# Design review: a minibinder against a Phycisphaerales Hpt domain-containing protein

The target is an Hpt domain-containing protein from Phycisphaerales.

Target sequence: MGDRAGVRATGLGTVMMEGQHGEPVLSEFADDPDMSDLVGDFVGRMPERINALKSAFEAGDTEQVMRLAHQLKGSGGGYGFPLLTEVAGELEQKAKSAPASIDNIKTEFEAVLDVCRRMAA

Starting binder sequence: SLRAKIARLLRIVSRYLRRMARKQRRRAARRGAGDAEQLAEELIEDLKDAYEFIKELMEVILQ

Computed backbone of the complex, before any changes:
């Protein structure tokens, strides 16, 4: 059954194109009445955080990448996204290594982007 | 109501801090409780993470 993706196994254009995202990354707190709307809000702000992180990376600004990764690490734990905390923590650690180089943190940067794009509420 | 918002905030923050405390206890157990300075530094980093989360949480809940 291919209906879940809304496409045949075509890999073509429109409905025939997707797969920018892997499996959804869901919050541990998605069903928690105290957290569910907060989780939705946090996920809804991910595009802006992705753009900020990409801009810092493209500028070669490893200090800003480190600061943004630190914020994602903290929020990941609070909003119930342990995978985000893990990948953001690795990026932060790499970016704070002296001397940090943008070329040395590309793998960790891409891992954070992948998780952020896959987050769903 | 404000009272309900504060109660909700306290429930969320309390759970967060208990999870952080358990993490710190696991760290101490792994080291055999030998290096208090390193444990303190790790806790300080976790408190910085907590600050970011709690600040954002207060802005959303208390508006």

All structures and binding effects described here are computed predictions, not measurements.

## 1. Candidate R8I, Y16H, D49W, V60N

With R8I, Y16H, D49W and V60N in place, predicted binding falls sharply. In the starting design, R8 on the binder's first helix engages target D34, D37 and L38, while Y16 rests on target G78. On the second helix, D49 hydrogen-bonds to target H70 and pairs with target K73, and V60 touches target L38.

The candidate cannot be placed reliably on the target, so there are no new contacts to explain the loss. The starting design remains the template, the design on which further swaps are made.

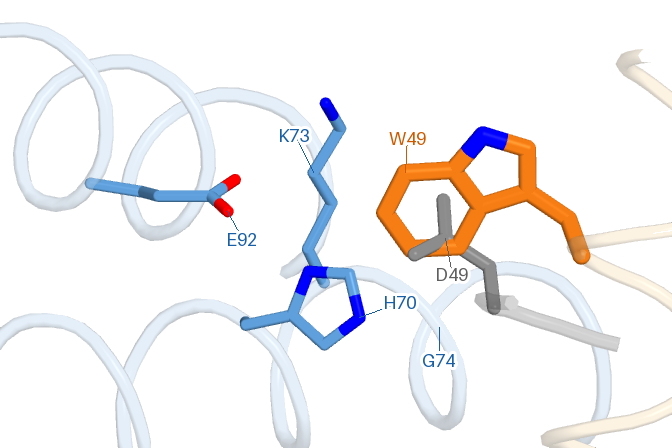
D49W beside target H70, K73, G74 and E92, with the old side chain in gray, the new one in orange and target residues in blue. Each close-up shows one of several predicted models, with close polar atoms joined by dashes; the text counts only contacts that most of the models share.

## 2. Candidate D49Y, I61T

After D49Y and I61T, the binder is predicted to bind tighter. Binder position 49 gives up its salt bridge to target K73 and its hydrogen bond to target H70. The tyrosine instead lies against target H70, K73, G74 and E92, hydrogen-bonding to the last. T61 touches target L38, as the isoleucine does.

A glycine leaves room on a helix surface for a flat ring, which makes tyrosine the likelier contributor, though the two swaps are not separated here. Both enter the template.

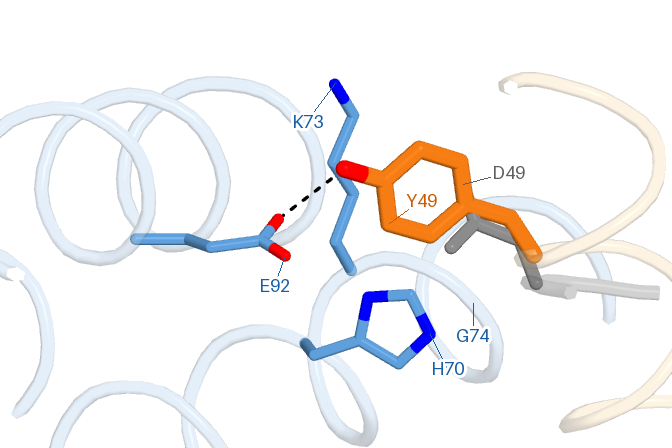
D49Y with target H70, K73, G74 and E92.

## 3. Candidate R15K, F53I

What R15K and F53I do, basically, is reduce predicted binding by a wide margin. F53, on the second helix, covers target G78 and Y79, whereas isoleucine meets target G74 instead. K15 loses the arginine's packing against target F29, but keeps the salt bridge to target D32 and adds one to D34.

I suspect the missing ring, since a short, branched side chain covers a flat patch poorly, but either swap could contribute. Neither is kept.

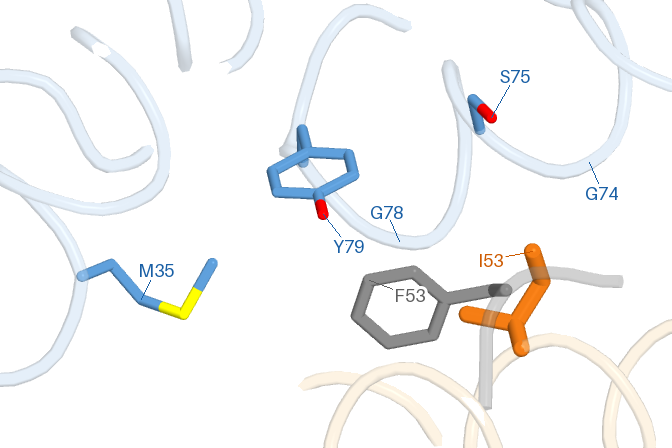
F53I among target M35, G74, S75, G78 and Y79.

## 4. Candidate R8A, I12V, R15N, E56M

The way I see it, the set R8A, I12V, R15N and E56M is a large loss for predicted binding. A8 and N15 make no lasting contact, removing salt bridges to target D37 and D32. V12 keeps target M35 and trades D34 for L38. M56 nestles among target F42, R49, S75 and Y79, but lacks the glutamate's salt bridges to target R45 and R49.

The new packing apparently cannot replace charge pairs lost on both helices. The template is unchanged.

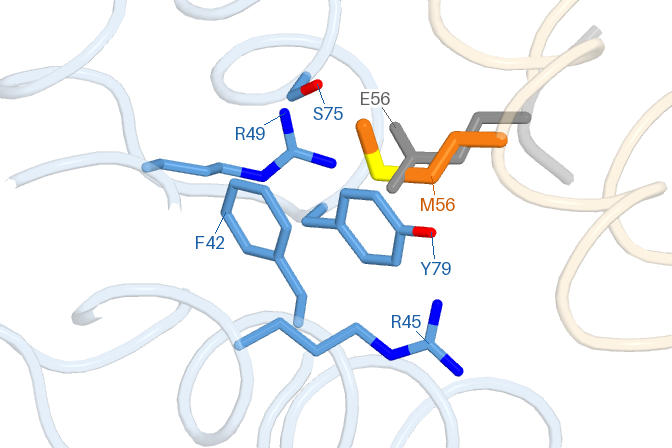
E56M near target F42, R45, R49, S75 and Y79.

## 5. Candidate Y49W, E56T

With Y49W and E56T, the modelled association with the target deteriorates greatly. W49 touches only target H70, losing the tyrosine's contacts with target K73, G74 and E92. T56 merely grazes target Y79, with no salt bridges to the target's arginines and no hydrogen bond to S75.

The larger ring may fit badly, and threonine offers no charge, but their shares of the loss are unknown. Both swaps are dropped.

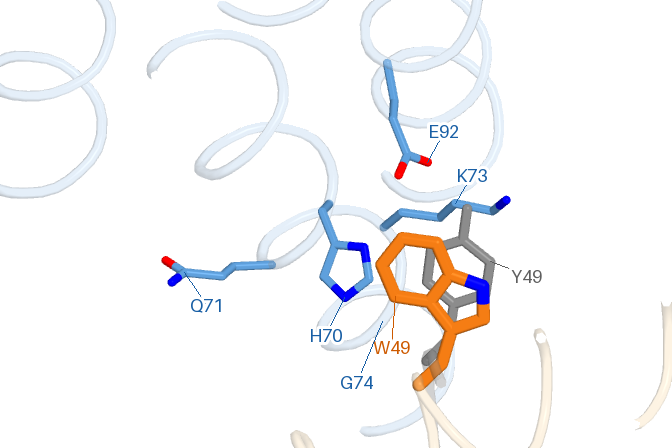
Y49W beside target H70, Q71, K73, G74 and E92.

## 6. Candidate E56D

With E56D in place, predicted binding rises. The aspartate keeps the salt bridges to target R45 and R49 and still leans on target Y79. Its hydrogen bond moves from target S75 to Y79.

This swap stands alone, so the gain belongs to it. A side chain shorter by one methylene plausibly holds the same charge in a better position, with less flexibility to lose on binding. D56 joins Y49 and T61 in the template.

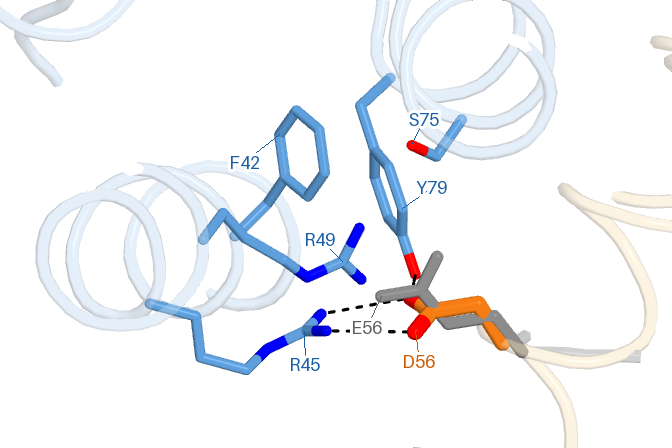
E56D with target F42, R45, R49, S75 and Y79.

## 7. Candidate R8S, I12F, K48F, F53M

After R8S, I12F, K48F and F53M, the binder is expected to bind much more loosely. S8 lets go of target D34, D37 and L38, and F12 shifts from target D34 and M35 to M35 and L38. F48 lies across target H70, K73 and G74, where lysine only brushes H70. M53 retains the contacts with target G78 and Y79.

Binder Y49 leaves target H70 and reaches G77 and T85, while binder R11 and R19 lose their salt bridges. F48 may be crowding the tyrosine and shifting the binder, though no swap is isolated. The template stays.

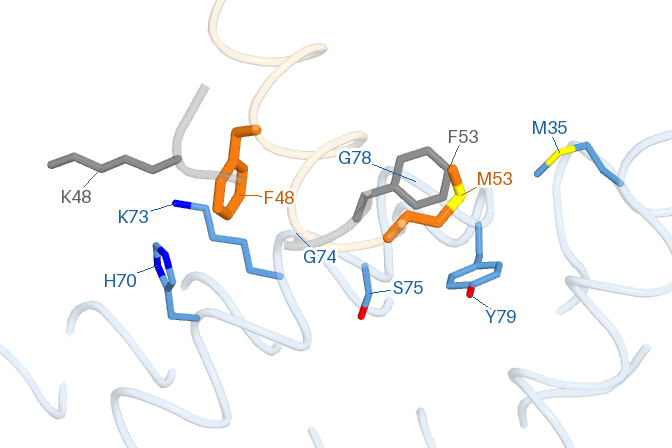
F53M and K48F near target H70, K73, G74, G78 and Y79.

## 8. Candidate R15E

What R15E does, basically, is leave predicted binding about where it is. R15 lies against target F29 and pairs with target D32, both in a loop, while glutamate finds no stable partner.

Binder R19 picks up the contact with target F29, which may compensate. Tolerance of a charge reversal suggests that the salt bridge from position 15 adds little. The template keeps R15.

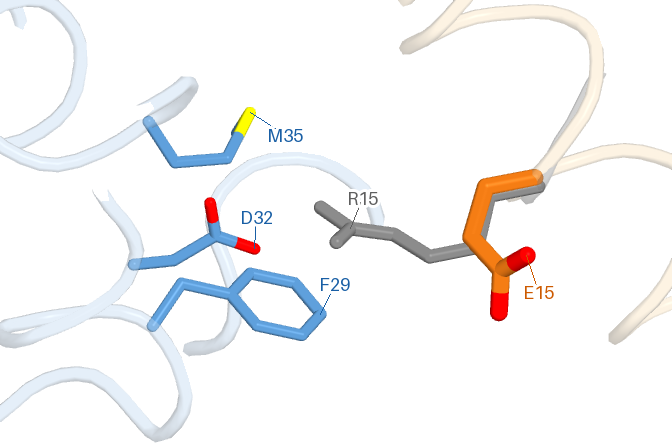
R15E beside target F29, D32 and M35.

## 9. Candidate Y49R, F53L

I read Y49R with F53L as a heavy loss for predicted binding. The new arginine still touches target K73 and G74, but loses target H70 and E92 and brings a positive charge close to K73. L53 keeps target G78 and Y79. Binder E52 also parts from target H70 and Q71, and D56 loses its salt bridge to target R49.

Charge repulsion is a reasonable explanation, although leucine may also cover its patch less well than a ring. Neither swap carries forward.

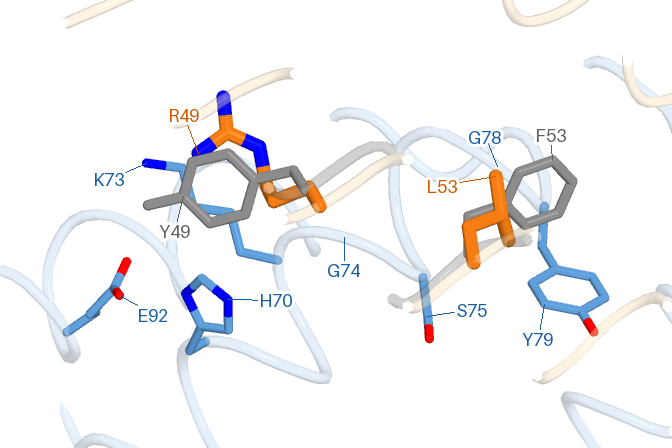
Y49R and F53L with target H70, K73, G74, G78, Y79 and E92.

## 10. Candidate R19S, D56E

With R19S and D56E, the computed association weakens. S19 loses the arginine's salt bridge to target E28 and finds no replacement. E56 still pairs with target R45 and R49, but its hydrogen bond returns from target Y79 to S75.

Undoing the gain of candidate 6 could account for this result, so the cost of R19S itself is uncertain. The template retains R19 and D56.

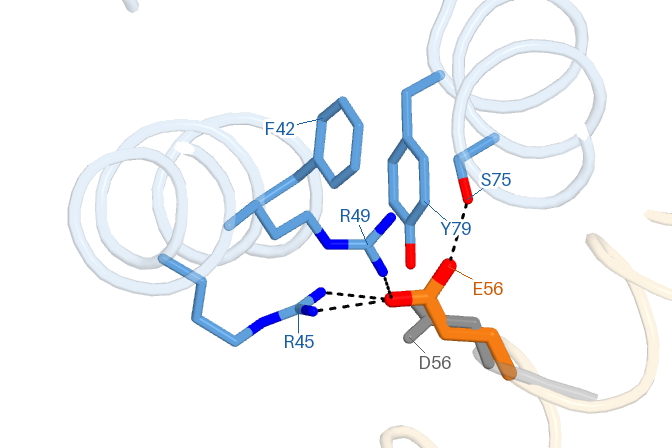
D56E among target F42, R45, R49, S75 and Y79.

## 11. Candidate Y16E, E52P

With Y16E and E52P in place, predicted binding falls. E16 loses the tyrosine's contact with target G78, and P52 keeps target Q71 but not H70. The salt bridge from binder R19 to target E28 disappears, although a backbone hydrogen bond forms between binder K48 and target H70.

Proline tends to distort a helix, and glutamate is a poor substitute for a packing ring, so either could be responsible. Both are left out.

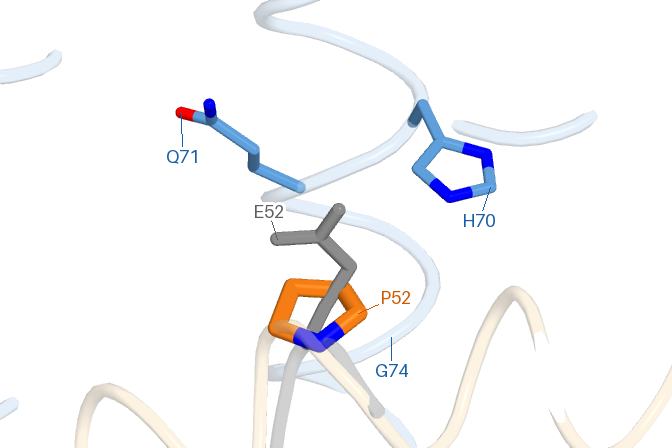
E52P near target H70, Q71 and G74.

## 12. Candidate R8Q

After R8Q, the binder is predicted to bind much as before. Glutamine preserves the packing against target D34 and the hydrogen bond to its backbone, while giving up target L38 and the salt bridge to D37. Binder L57 replaces T61 against target L38, and V60 reaches target D41.

The charge at position 8 therefore looks dispensable, perhaps because the backbone hydrogen bond survives. R8 stays in the template.

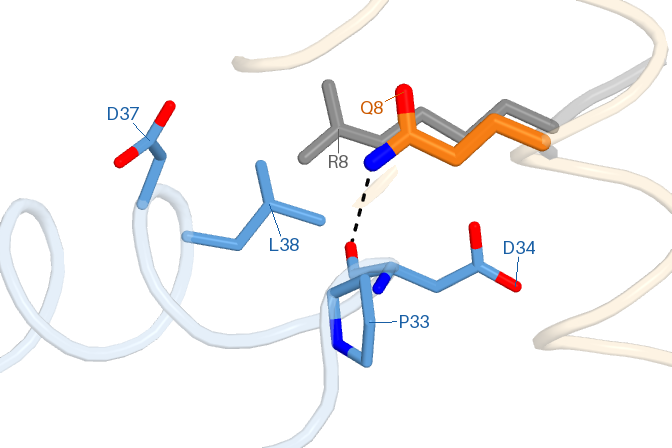
R8Q beside target P33, D34, D37 and L38.

## 13. Candidate K48R, E52N

What K48R and E52N do is reduce predicted binding. Binder position 48 only skims target H70 with either side chain. N52 exchanges the glutamate's packing along target H70 and Q71 for a hydrogen bond to H70.

The visible change is at position 52, where an exposed hydrogen bond may be worth less than the longer side chain's coverage, but K48R cannot be excluded. The template is unchanged.

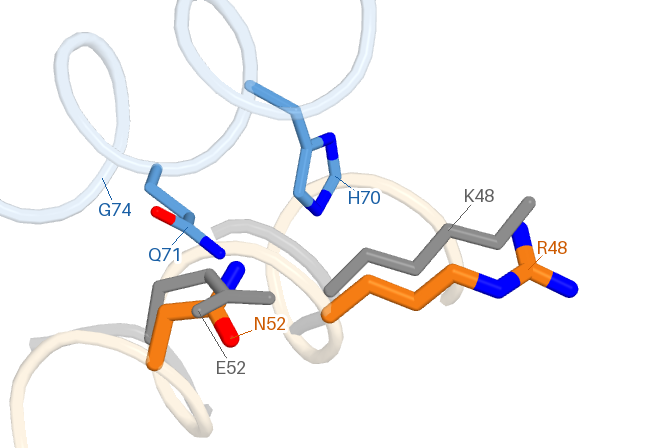
E52N and K48R with target H70, Q71 and G74.

## 14. Candidate R22A, K48E, V60R, T61I

The way I see it, the combination of R22A, K48E, V60R and T61I is a gain for predicted binding. Where V60 touches target L38, R60 forms a salt bridge with target D41 and lies along target R45, despite their like charges. I61 keeps the contact with target L38. As before, binder position 48 hardly meets target H70, and position 22 has no lasting partner. Binder R19 gains target F29, while D56 loses its pairing with target R49.

The new salt bridge is the most visible explanation, but better hydrophobic packing from isoleucine or indirect effects of the other swaps may contribute. All four enter the template.

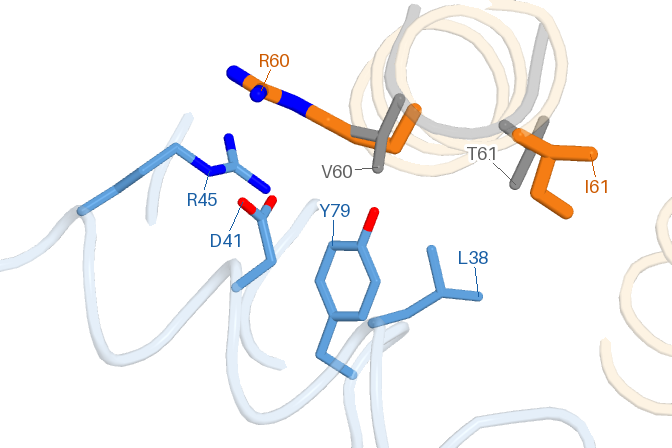
V60R and T61I near target L38, D41, R45 and Y79.

## 15. Candidate R11N, E48H, Y49K, F53W

With R11N, E48H, Y49K and F53W, the modelled association deteriorates. N11 loses the salt bridge to target D34, and H48 loses even its faint contact with target H70. K49 keeps target K73 and G74 but not H70 or E92. W53 retains target G78 and Y79, adds S75 and hydrogen-bonds to the G78 backbone.

Tryptophan seems to be accommodated, but any benefit may be hidden by the losses at binder positions 11 and 49. None of the swaps is kept.

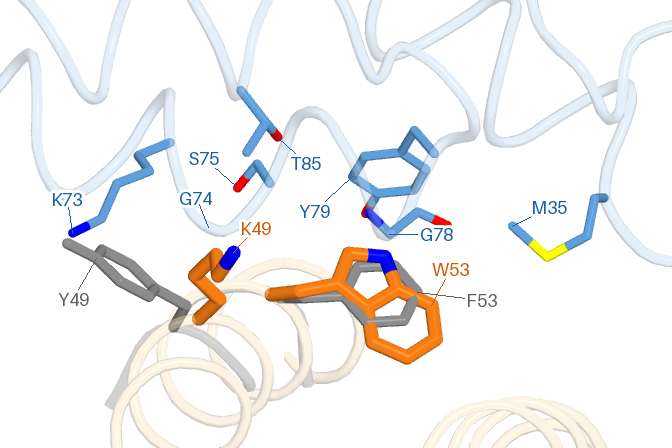
F53W and Y49K among target K73, G74, S75, G78 and Y79.

## 16. Candidate Y49V

With Y49V in place, predicted binding falls. Valine still touches target K73 and G74, but reaches neither H70 nor E92, and the hydrogen bond is gone. Binder E45 now pairs with target K73 while also approaching the like-charged target E92.

This lone swap supports the tyrosine's value, which probably comes from its reach and its hydroxyl together. The template keeps Y49.

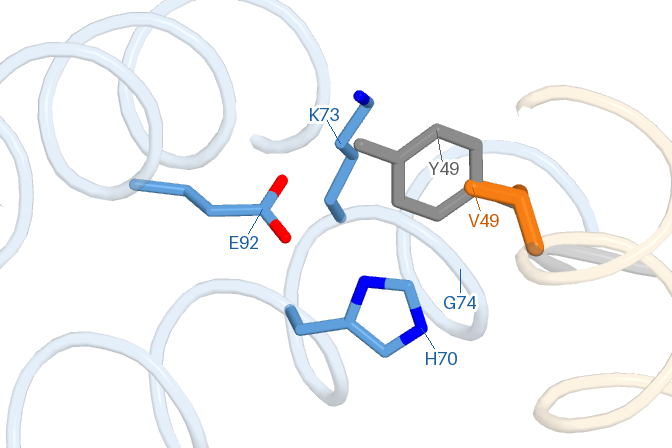
Y49V beside target H70, K73, G74 and E92.

## The resulting design

The best design is candidate 14, which is predicted to bind far better than the start and has a confidently modelled interface. It carries R22A, K48E, D49Y, E56D and V60R, with position 61 back at its original isoleucine.

Final binder sequence: SLRAKIARLLRIVSRYLRRMAAKQRRRAARRGAGDAEQLAEELIEDLEYAYEFIKDLMERILQ

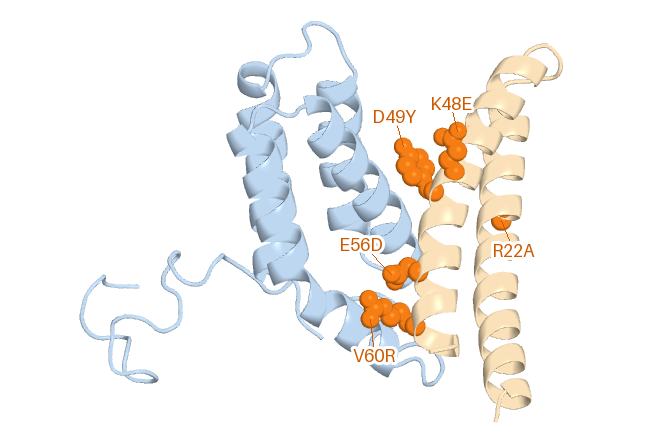
The whole final complex, with the target in pale blue, the binder in pale orange and side chains that differ from the start as orange spheres.

## What this target wants from a binder

The predictions favor two aromatic rings on the binder's second helix, covering the surface around target G74 and G78. Tyrosine suits position 49, where it spans target H70, K73 and G74 and hydrogen-bonds to E92. Valine does worse there, as do candidates carrying tryptophan, arginine or lysine. Phenylalanine is the safest choice at 53, against target G78 and Y79, although its replacements appear only alongside other swaps.

Further along that helix, the predictions favor a short acid at 56, with aspartate ahead of glutamate beside target R45 and Y79. Arginine at 60, facing target D41, and isoleucine at 61, against target L38, are supported as part of a group. Glutamate is worth keeping at 52.

The first helix meets the target's acidic loop with arginines, and packs I12 against target M35 and Y16 against target G78. R8Q and R15E are each tolerated, so not every salt bridge is needed. The predictions argue against stripping several of these contacts at once. With less certainty, because the swaps come in groups, they also disfavor a bulky ring at binder position 48, a positive charge at 49, proline at 52 and an uncharged residue at 56.